# Substitutions in a helical minibinder against bacterial adenylyl-sulfate kinase

Target, bacterial adenylyl-sulfate kinase: MSTTPKQYAGYTVWLTGFSGAGKTTIAHRLSATLTSLAHPVEVLDGDAIRASLSKGLTFSREDRCENILRLGFVSELLSRHGVGVIVSAISPYRSARDMVRGRIPNFIEVHVKCSIGECERRDVKGLYKKVRAGEISHFTGIDDPYEEPADPEVTCCTELETVEESTAKICAELIRRKLITVPPGSLHES

Starting binder, 90 residues: MSRFEELAEKYEELRRRFRRARTVEEYEELLRELMRLADEAERVRREEGDSKAFKRLEYRIGKLQFAAYVKLRREERRERRRRGGGEEED

Co-folded model of the target and the binder:
Amino acid sequence: MSTTPKQYAGYTVWLTGFSGAGKTTIAHRLSATLTSLAHPVEVLDGDAIRASLSKGLTFSREDRCENILRLGFVSELLSRHGVGVIVSAISPYRSARDMVRGRIPNFIEVHVKCSIGECERRDVKGLYKKVRAGEISHFTGIDDPYEEPADPEVTCCTELETVEESTAKICAELIRRKLITVPPGSLHES
Amino acid sequence: MSRFEELAEKYEELRRRFRRARTVEEYEELLRELMRLADEAERVRREEGDSKAFKRLEYRIGKLQFAAYVKLRREERRERRRRGGGEEED
Repeated sequence: MSTTPKQYAGYTVWLTGFSGAGKTTIAHRLSATLTSLAHPVEVLDGDAIRASLSKGLTFSREDRCENILRLGFVSELLSRHGVGVIVSAISPYRSARDMVRGRIPNFIEVHVKCSIGECERRDVKGLYKKVRAGEISHFTGIDDPYEEPADPEVTCCTELETVEESTAKICAELIRRKLITVPPGSLHES
Repeated sequence: MSRFEELAEKYEELRRRFRRARTVEEYEELLRELMRLADEAERVRREEGDSKAFKRLEYRIGKLQFAAYVKLRREERRERRRRGGGEEED
């Protein structure tokens, strides 16, 4: 087996929380930051995955758990090849997130915490309005449960902090674990 | 004073210096010292055993490393713009 030049250790930053809590905004800012540090990065967006890999899955508990497991499978595959994976998905069921955690080395669970009332006030995708009009059912936080992480590595309280502050918290945890280095390149020097 | 308390005191010193820092050179020096402190904290933790206190300290060091790097990048960009971005009229 040939060896290659020093490779990045892979990791998975798993952003969980209500629709409208700020997951996609944090995911994009974090992706830009990690790219600027020359780390290979992939963002797995739950909505995008439902249009492809998870096409046909409903919003039942069983199908939401299946979707979490599929995201976890892809995340593990990418992570073992040195990719920094950022997952942005509501992922409401703790047991499924815990199964994924058990399969992925360097798993960083991030609770993107925002009250359901504030998420509804923001209503950035217009989905809460549709839920209240009866156009959407099985909506997490309204008629379906959200099970908060019991012991997340990072909590980002988006009602109380900026996207910059939330990104800094996640980066600080990655630095603590020696998964990224600032300034870039320190991992490649001996 | 315990080794943990010595590390925590050094962290607070560097945190105070960060608040006062303004120049590229100051942020670069802080980053070097923070990297050394992070390495020392890891060594002490490995010798004394994992604890939530070490995890919290190492996290705080990492957070300050990131904050200092953001300031470094911002100040580097400002310096480049001043040197190369303006057109001058005689």

The site on the target comprised a helical stretch from Glu165 to Arg176, Thr33 and Leu37 on another helix, and a following loop containing Lys178 and Val182 to Leu187. All structures and binding changes here were computed, and none was measured in the lab.

In the starting model, the binder's helix 2 formed salt bridges from Asp39 and Glu42 to target Lys178. Its helix 3 laid Glu58, Tyr59, Lys63, Phe66 and Tyr69 along the site. Each variant was compared with the parent sequence, meaning the best design up to that point.

## E42A/K55L

Computed binding went down sharply with E42A/K55L. Binder Glu42 had formed a salt bridge with target Lys178, while binder Lys55 had only grazed target Arg176. Alanine cannot supply that charge pairing, a plausible cost, but the variant had no reliable pose and the two effects could not be separated.

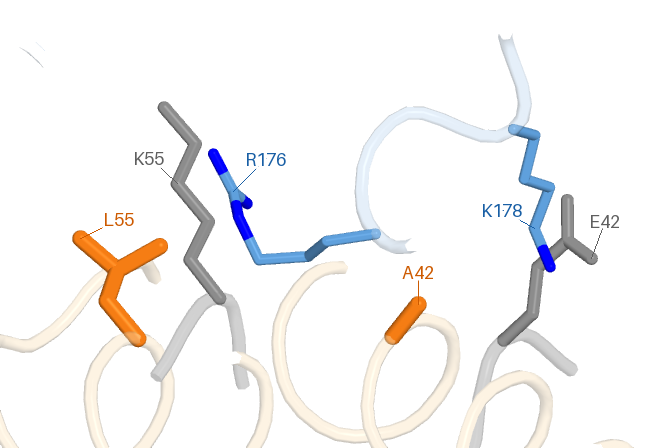
K55L and E42A near target Arg176 and Lys178, with old side chains in gray, new ones in orange and target residues in blue. The close-ups each come from a single predicted structure, whose polar contacts are dashed; the discussion ignores those that don't recur across predictions.

## L31K/F66Q

L31K/F66Q was predicted to bind far worse. Binder Phe66 had rested against target Thr33, Ala168, Cys171 and Ile175, and binder Leu31 had brushed target Val182 and Pro183. Both substitutions brought polar groups to largely nonpolar surfaces, which may explain why no dependable complex emerged.

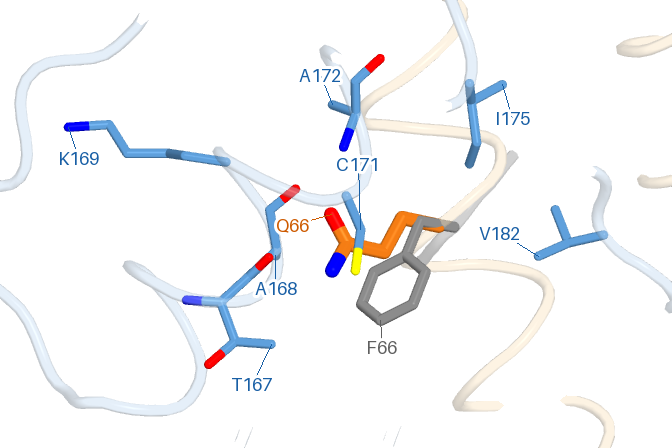
F66Q, overlaid on the parent's pose, near target Ala168, Cys171 and Ile175.

## K55G/Y69F

K55G/Y69F came out far behind in the prediction, and its placement was uncertain. Binder Tyr69 had lain against target Leu37, Val182 and Pro183, and phenylalanine keeps that ring but drops the hydroxyl. Glycine at binder position 55, beside target Arg176, could have weakened helix 3. Either might have been responsible.

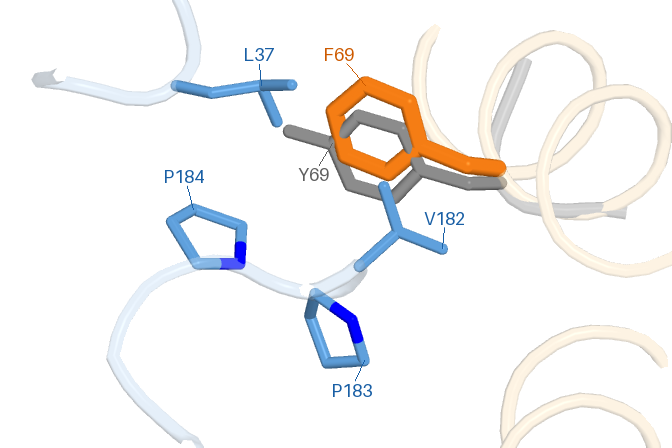
Y69F, overlaid on the parent's pose, near target Leu37, Val182, Pro183 and Pro184.

## E29Q

Predicted affinity was essentially unchanged by E29Q. Neither side chain at this helix 2 position of the binder made lasting contact with the target, so the charge apparently mattered little. The starting design remained the parent sequence.

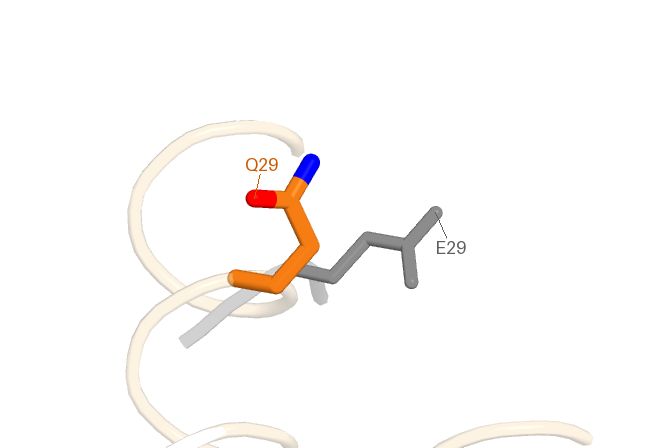
E29Q, with no target residue close enough to be drawn.

## K55R/F66L

With K55R/F66L, predicted affinity fell steeply. Arginine kept a positive charge on the binder near target Arg176, and leucine offered less surface than Phe66 to the target patch around Ala168 and Cys171. The patch may need a ring, though a double substitution without a trustworthy pose could not establish that.

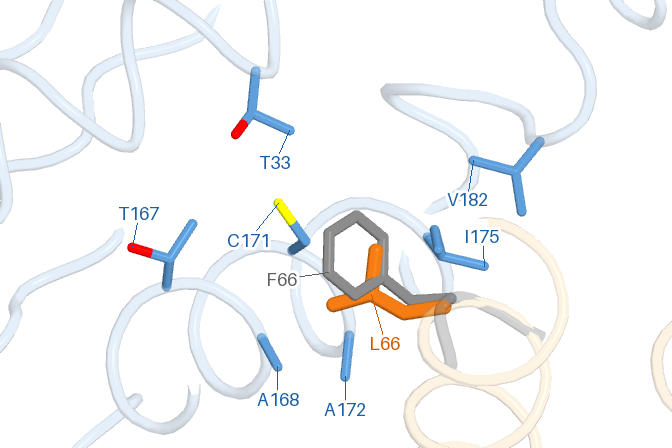
F66L, overlaid on the parent's pose, near target Thr33, Ala168, Cys171 and Ile175.

## M35I/K55E

Computed binding went up with M35I/K55E, which became the parent sequence. Where binder Lys55 had hardly reached target Arg176, Glu55 lay against it and formed a salt bridge, although it also sat near the like charge of target Glu173. Binder Ile35 skimmed target Val182 much as methionine had. The charge reversal was the likelier cause, but it was not tested alone.

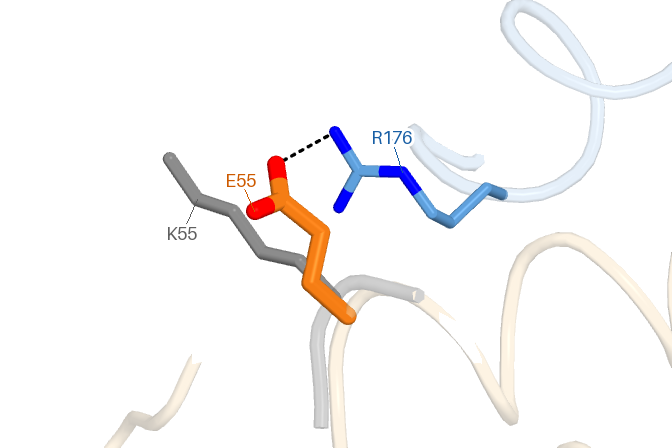
K55E beside target Arg176.

## F66Y

F66Y left computed binding about level and was not kept. Binder Tyr66 retained the contacts with target Thr33, Ala168 and Cys171 but lost the one with Ile175. The patch evidently tolerated an added hydroxyl on the ring without rewarding it.

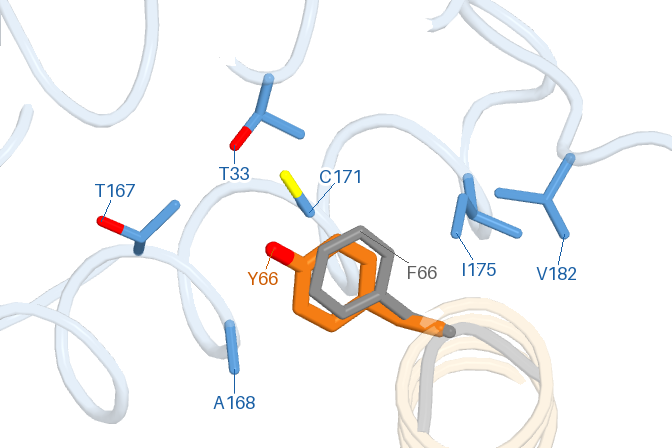
F66Y among target Thr33, Ala168, Cys171 and Ile175.

## E42D/E55I

The prediction put E42D/E55I far behind, with no settled binding arrangement. Isoleucine removed the binder's acidic partner for target Arg176 at position 55. Aspartate kept the charge at binder position 42 but shortened its reach toward target Lys178, so both salt bridges may have suffered.

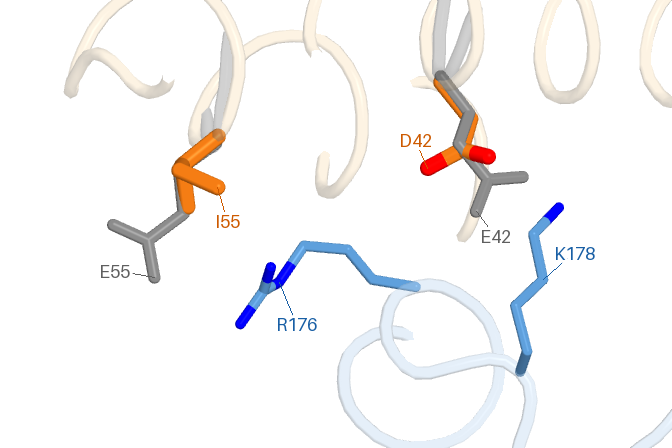
E55I and E42D, overlaid on the parent's pose, near target Arg176 and Lys178.

## R32E/Y59H

R32E/Y59H was predicted to bind worse. Binder His59 kept the contacts Tyr59 had made with target Ala172 and Glu173, and added a hydrogen bond to the backbone of target Lys169. Binder position 32 had no persistent target contact before or after. The contacts did not explain the decline.

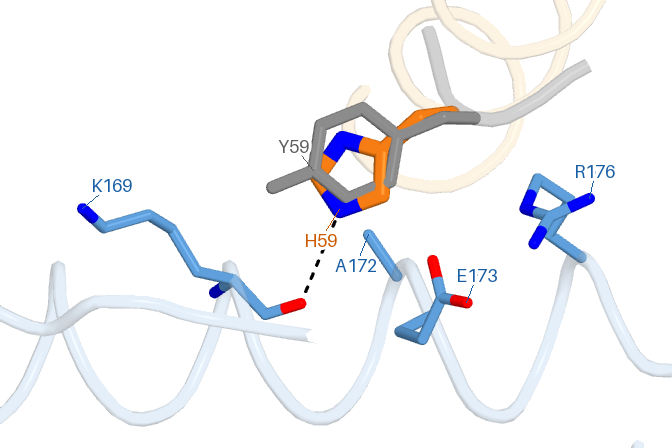
Y59H near target Lys169, Ala172, Glu173 and Arg176.

## I35F/Y59I

Predicted affinity dropped a long way for I35F/Y59I, and the binder could not be placed with confidence. Phenylalanine added bulk where binder Ile35 had lightly touched target Val182. Isoleucine replaced the flat ring of binder Tyr59 with a short, branched side chain, perhaps a poorer cover for target Ala172 and Glu173.

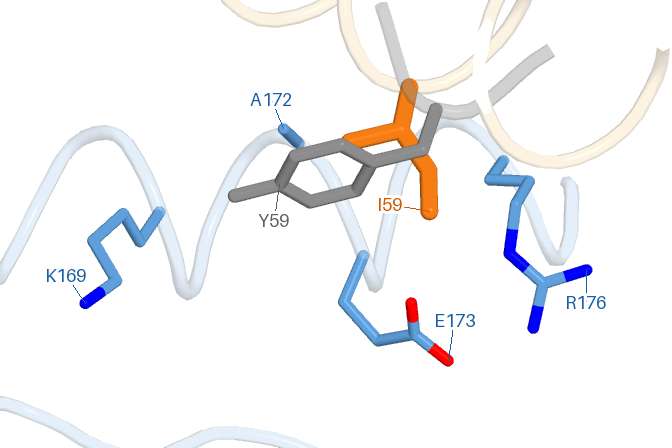
Y59I near target Lys169, Ala172, Glu173 and Arg176.

## R32F/E58Y

For R32F/E58Y, computed binding went down heavily and no credible pose remained. Binder Arg32 had made no regular target contact, whereas binder Glu58 had rested against target Arg176. Removing an acid beside that arginine could have been costly, even though the two had not formed a salt bridge.

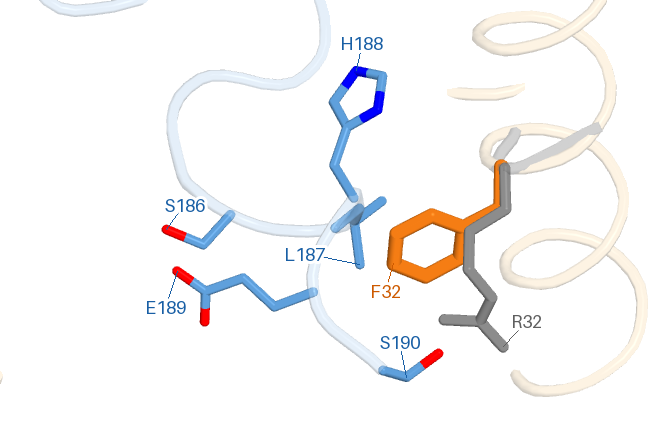
R32F, overlaid on the parent's pose, near target Ser186 to Ser190.

## I35L/E58Y

I35L/E58Y came out far behind in the prediction, again without a reliable pose. Leucine was a modest change at binder position 35, which had only a faint contact with target Val182. With E58Y common to this variant and the previous one, suspicion fell on the loss of Glu58 beside target Arg176, though that remained an inference.

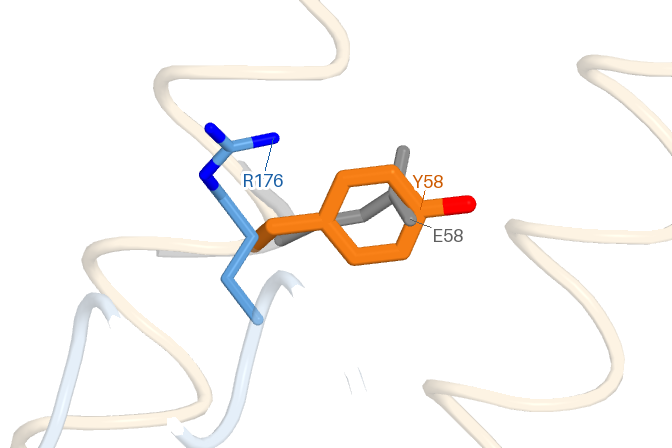
E58Y, overlaid on the parent's pose, beside target Arg176.

## E28R/R73K

Predicted affinity rose with E28R/R73K, and both substitutions were carried forward. Binder Glu28 had grazed target Leu187, while Arg28 lightly touched target Pro184 and Gly185. Binder position 73 stayed out of steady contact, but binder Leu31 gained firmer contact with target Val182.

In this new parent sequence, binder Leu31, Arg32, Ile35 and Leu72 all lay against target Pro184. A better seating of the target loop may have produced the gain, though neither substitution could be credited alone.

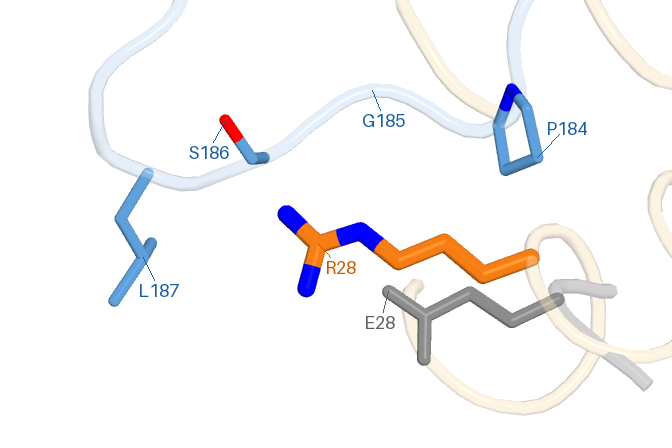
E28R near target Pro184, Gly185, Ser186 and Leu187.

## I35V/E55D

I35V/E55D, which shortened both side chains, was predicted to bind much worse. Binder Val35 no longer held target Pro184, and binder Leu31, Arg32 and Leu72 lost their contacts with it too. Binder Asp55 kept the salt bridge to target Arg176 but not the close packing of glutamate. Preserving chemical character was apparently insufficient when reach was lost.

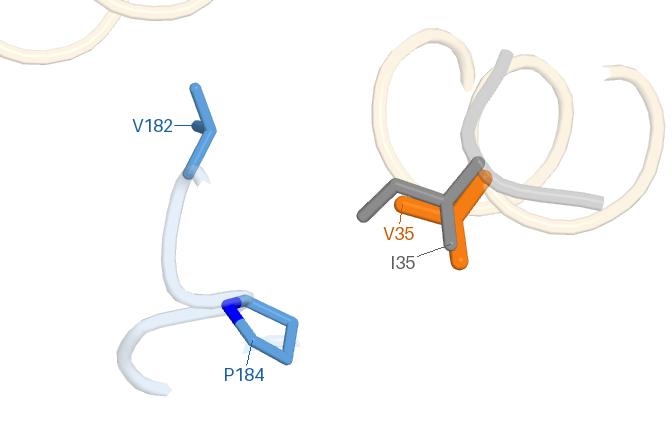
I35V near target Val182 and Pro184.

## K63D/L72V

Computed binding went down with K63D/L72V. Binder Lys63 had lain against target Ala172, whereas Asp63 only skimmed Ala168 and Ala172. Binder Val72 lost the contact that leucine had made with target Pro184. Each substitution withdrew nonpolar surface from the interface, so both may have contributed.

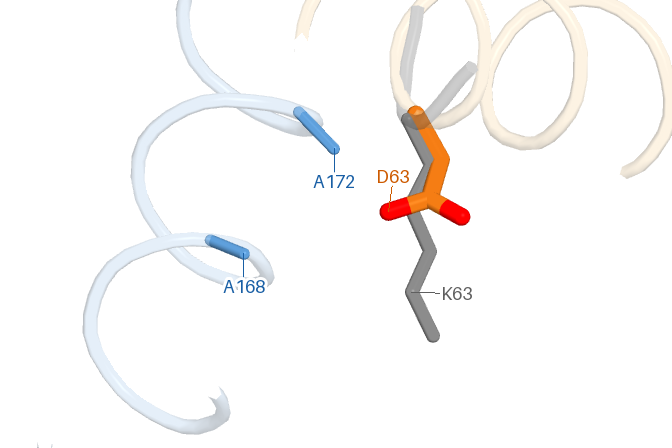
K63D near target Ala168 and Ala172.

## L31Y/E42I

Predicted affinity fell drastically with L31Y/E42I, leaving the pose unresolved. Binder Leu31 had fitted against target Val182 and Pro184, where tyrosine may have been too bulky. Isoleucine at binder position 42 could not replace the salt bridge with target Lys178.

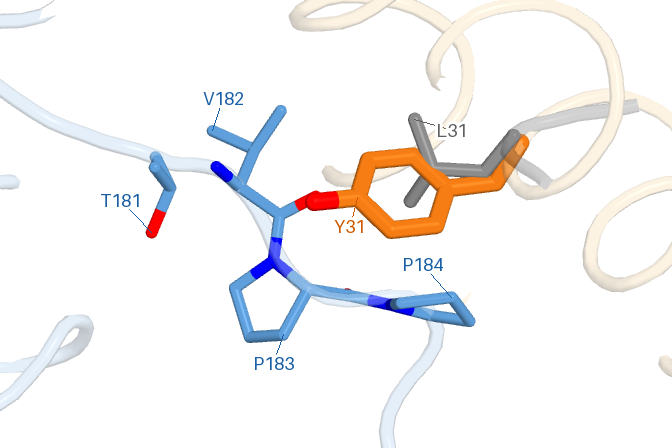
L31Y, overlaid on the parent's pose, near target Thr181 to Pro184.

## K63Y

K63Y came out ahead in the prediction and was kept. Binder Lys63 had rested on target Ala172, while Tyr63 spread across Ala168, Lys169 and Ala172. Binder Tyr59 also gained a hydrogen bond to the backbone of target Lys169. The gain belonged to this single substitution, probably because small alanines leave a flat helix surface that a ring covers well.

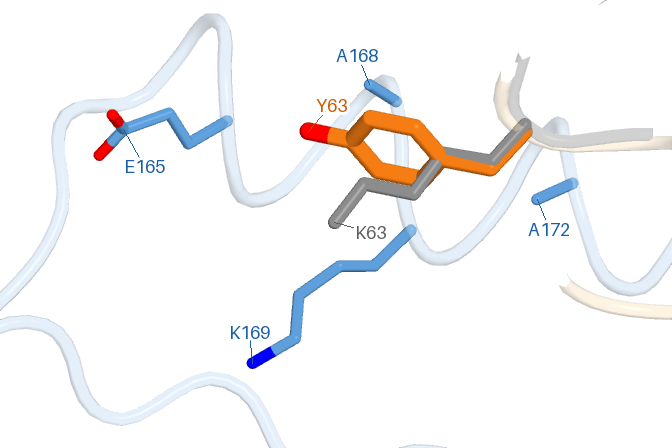
K63Y near target Glu165, Ala168, Lys169 and Ala172.

## The resulting design

The best design overall carried E28R/M35I/K55E/K63Y/R73K. It was predicted to bind far better than the starting design, with a confidently modelled interface.

Final binder: MSRFEELAEKYEELRRRFRRARTVEEYRELLRELIRLADEAERVRREEGDSKAFERLEYRIGYLQFAAYVKLKREERRERRRRGGGEEED

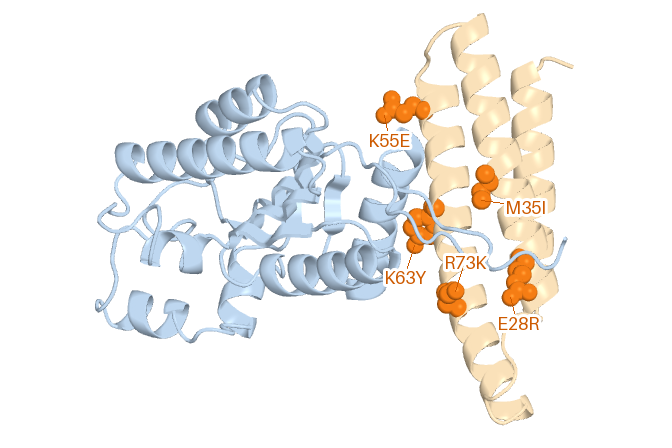
The whole final complex, with the target in pale blue, the binder in pale orange and side chains that differ from the start as orange spheres.

## What this target wants from a binder

The predictions favored aromatic side chains along the target helix: binder Tyr59 over Ala172 and Glu173, Tyr63 over Ala168, Lys169 and Ala172, and phenylalanine or tyrosine at 66 against Thr33, Ala168 and Cys171. Binder Gln65 added contact with target Ile175, and binder Tyr69 covered target Leu37, Val182 and Pro183.

They also favored acids facing the target's basic residues, with binder Glu55 and Glu58 at Arg176 and binder Asp39 and Glu42 at Lys178. At target Pro184, the preferred arrangement was a cluster of binder Leu31, Ile35 and Leu72, joined by Arg32.

The changes to avoid, by these predictions, were removing or shortening the glutamates at 42, 55 and 58, replacing the rings at 59 and 66 with smaller side chains, and trimming or enlarging the aliphatic residues around target Pro184. Those warnings came from paired substitutions, so they are less certain for any one position than the computed benefit of tyrosine at 63.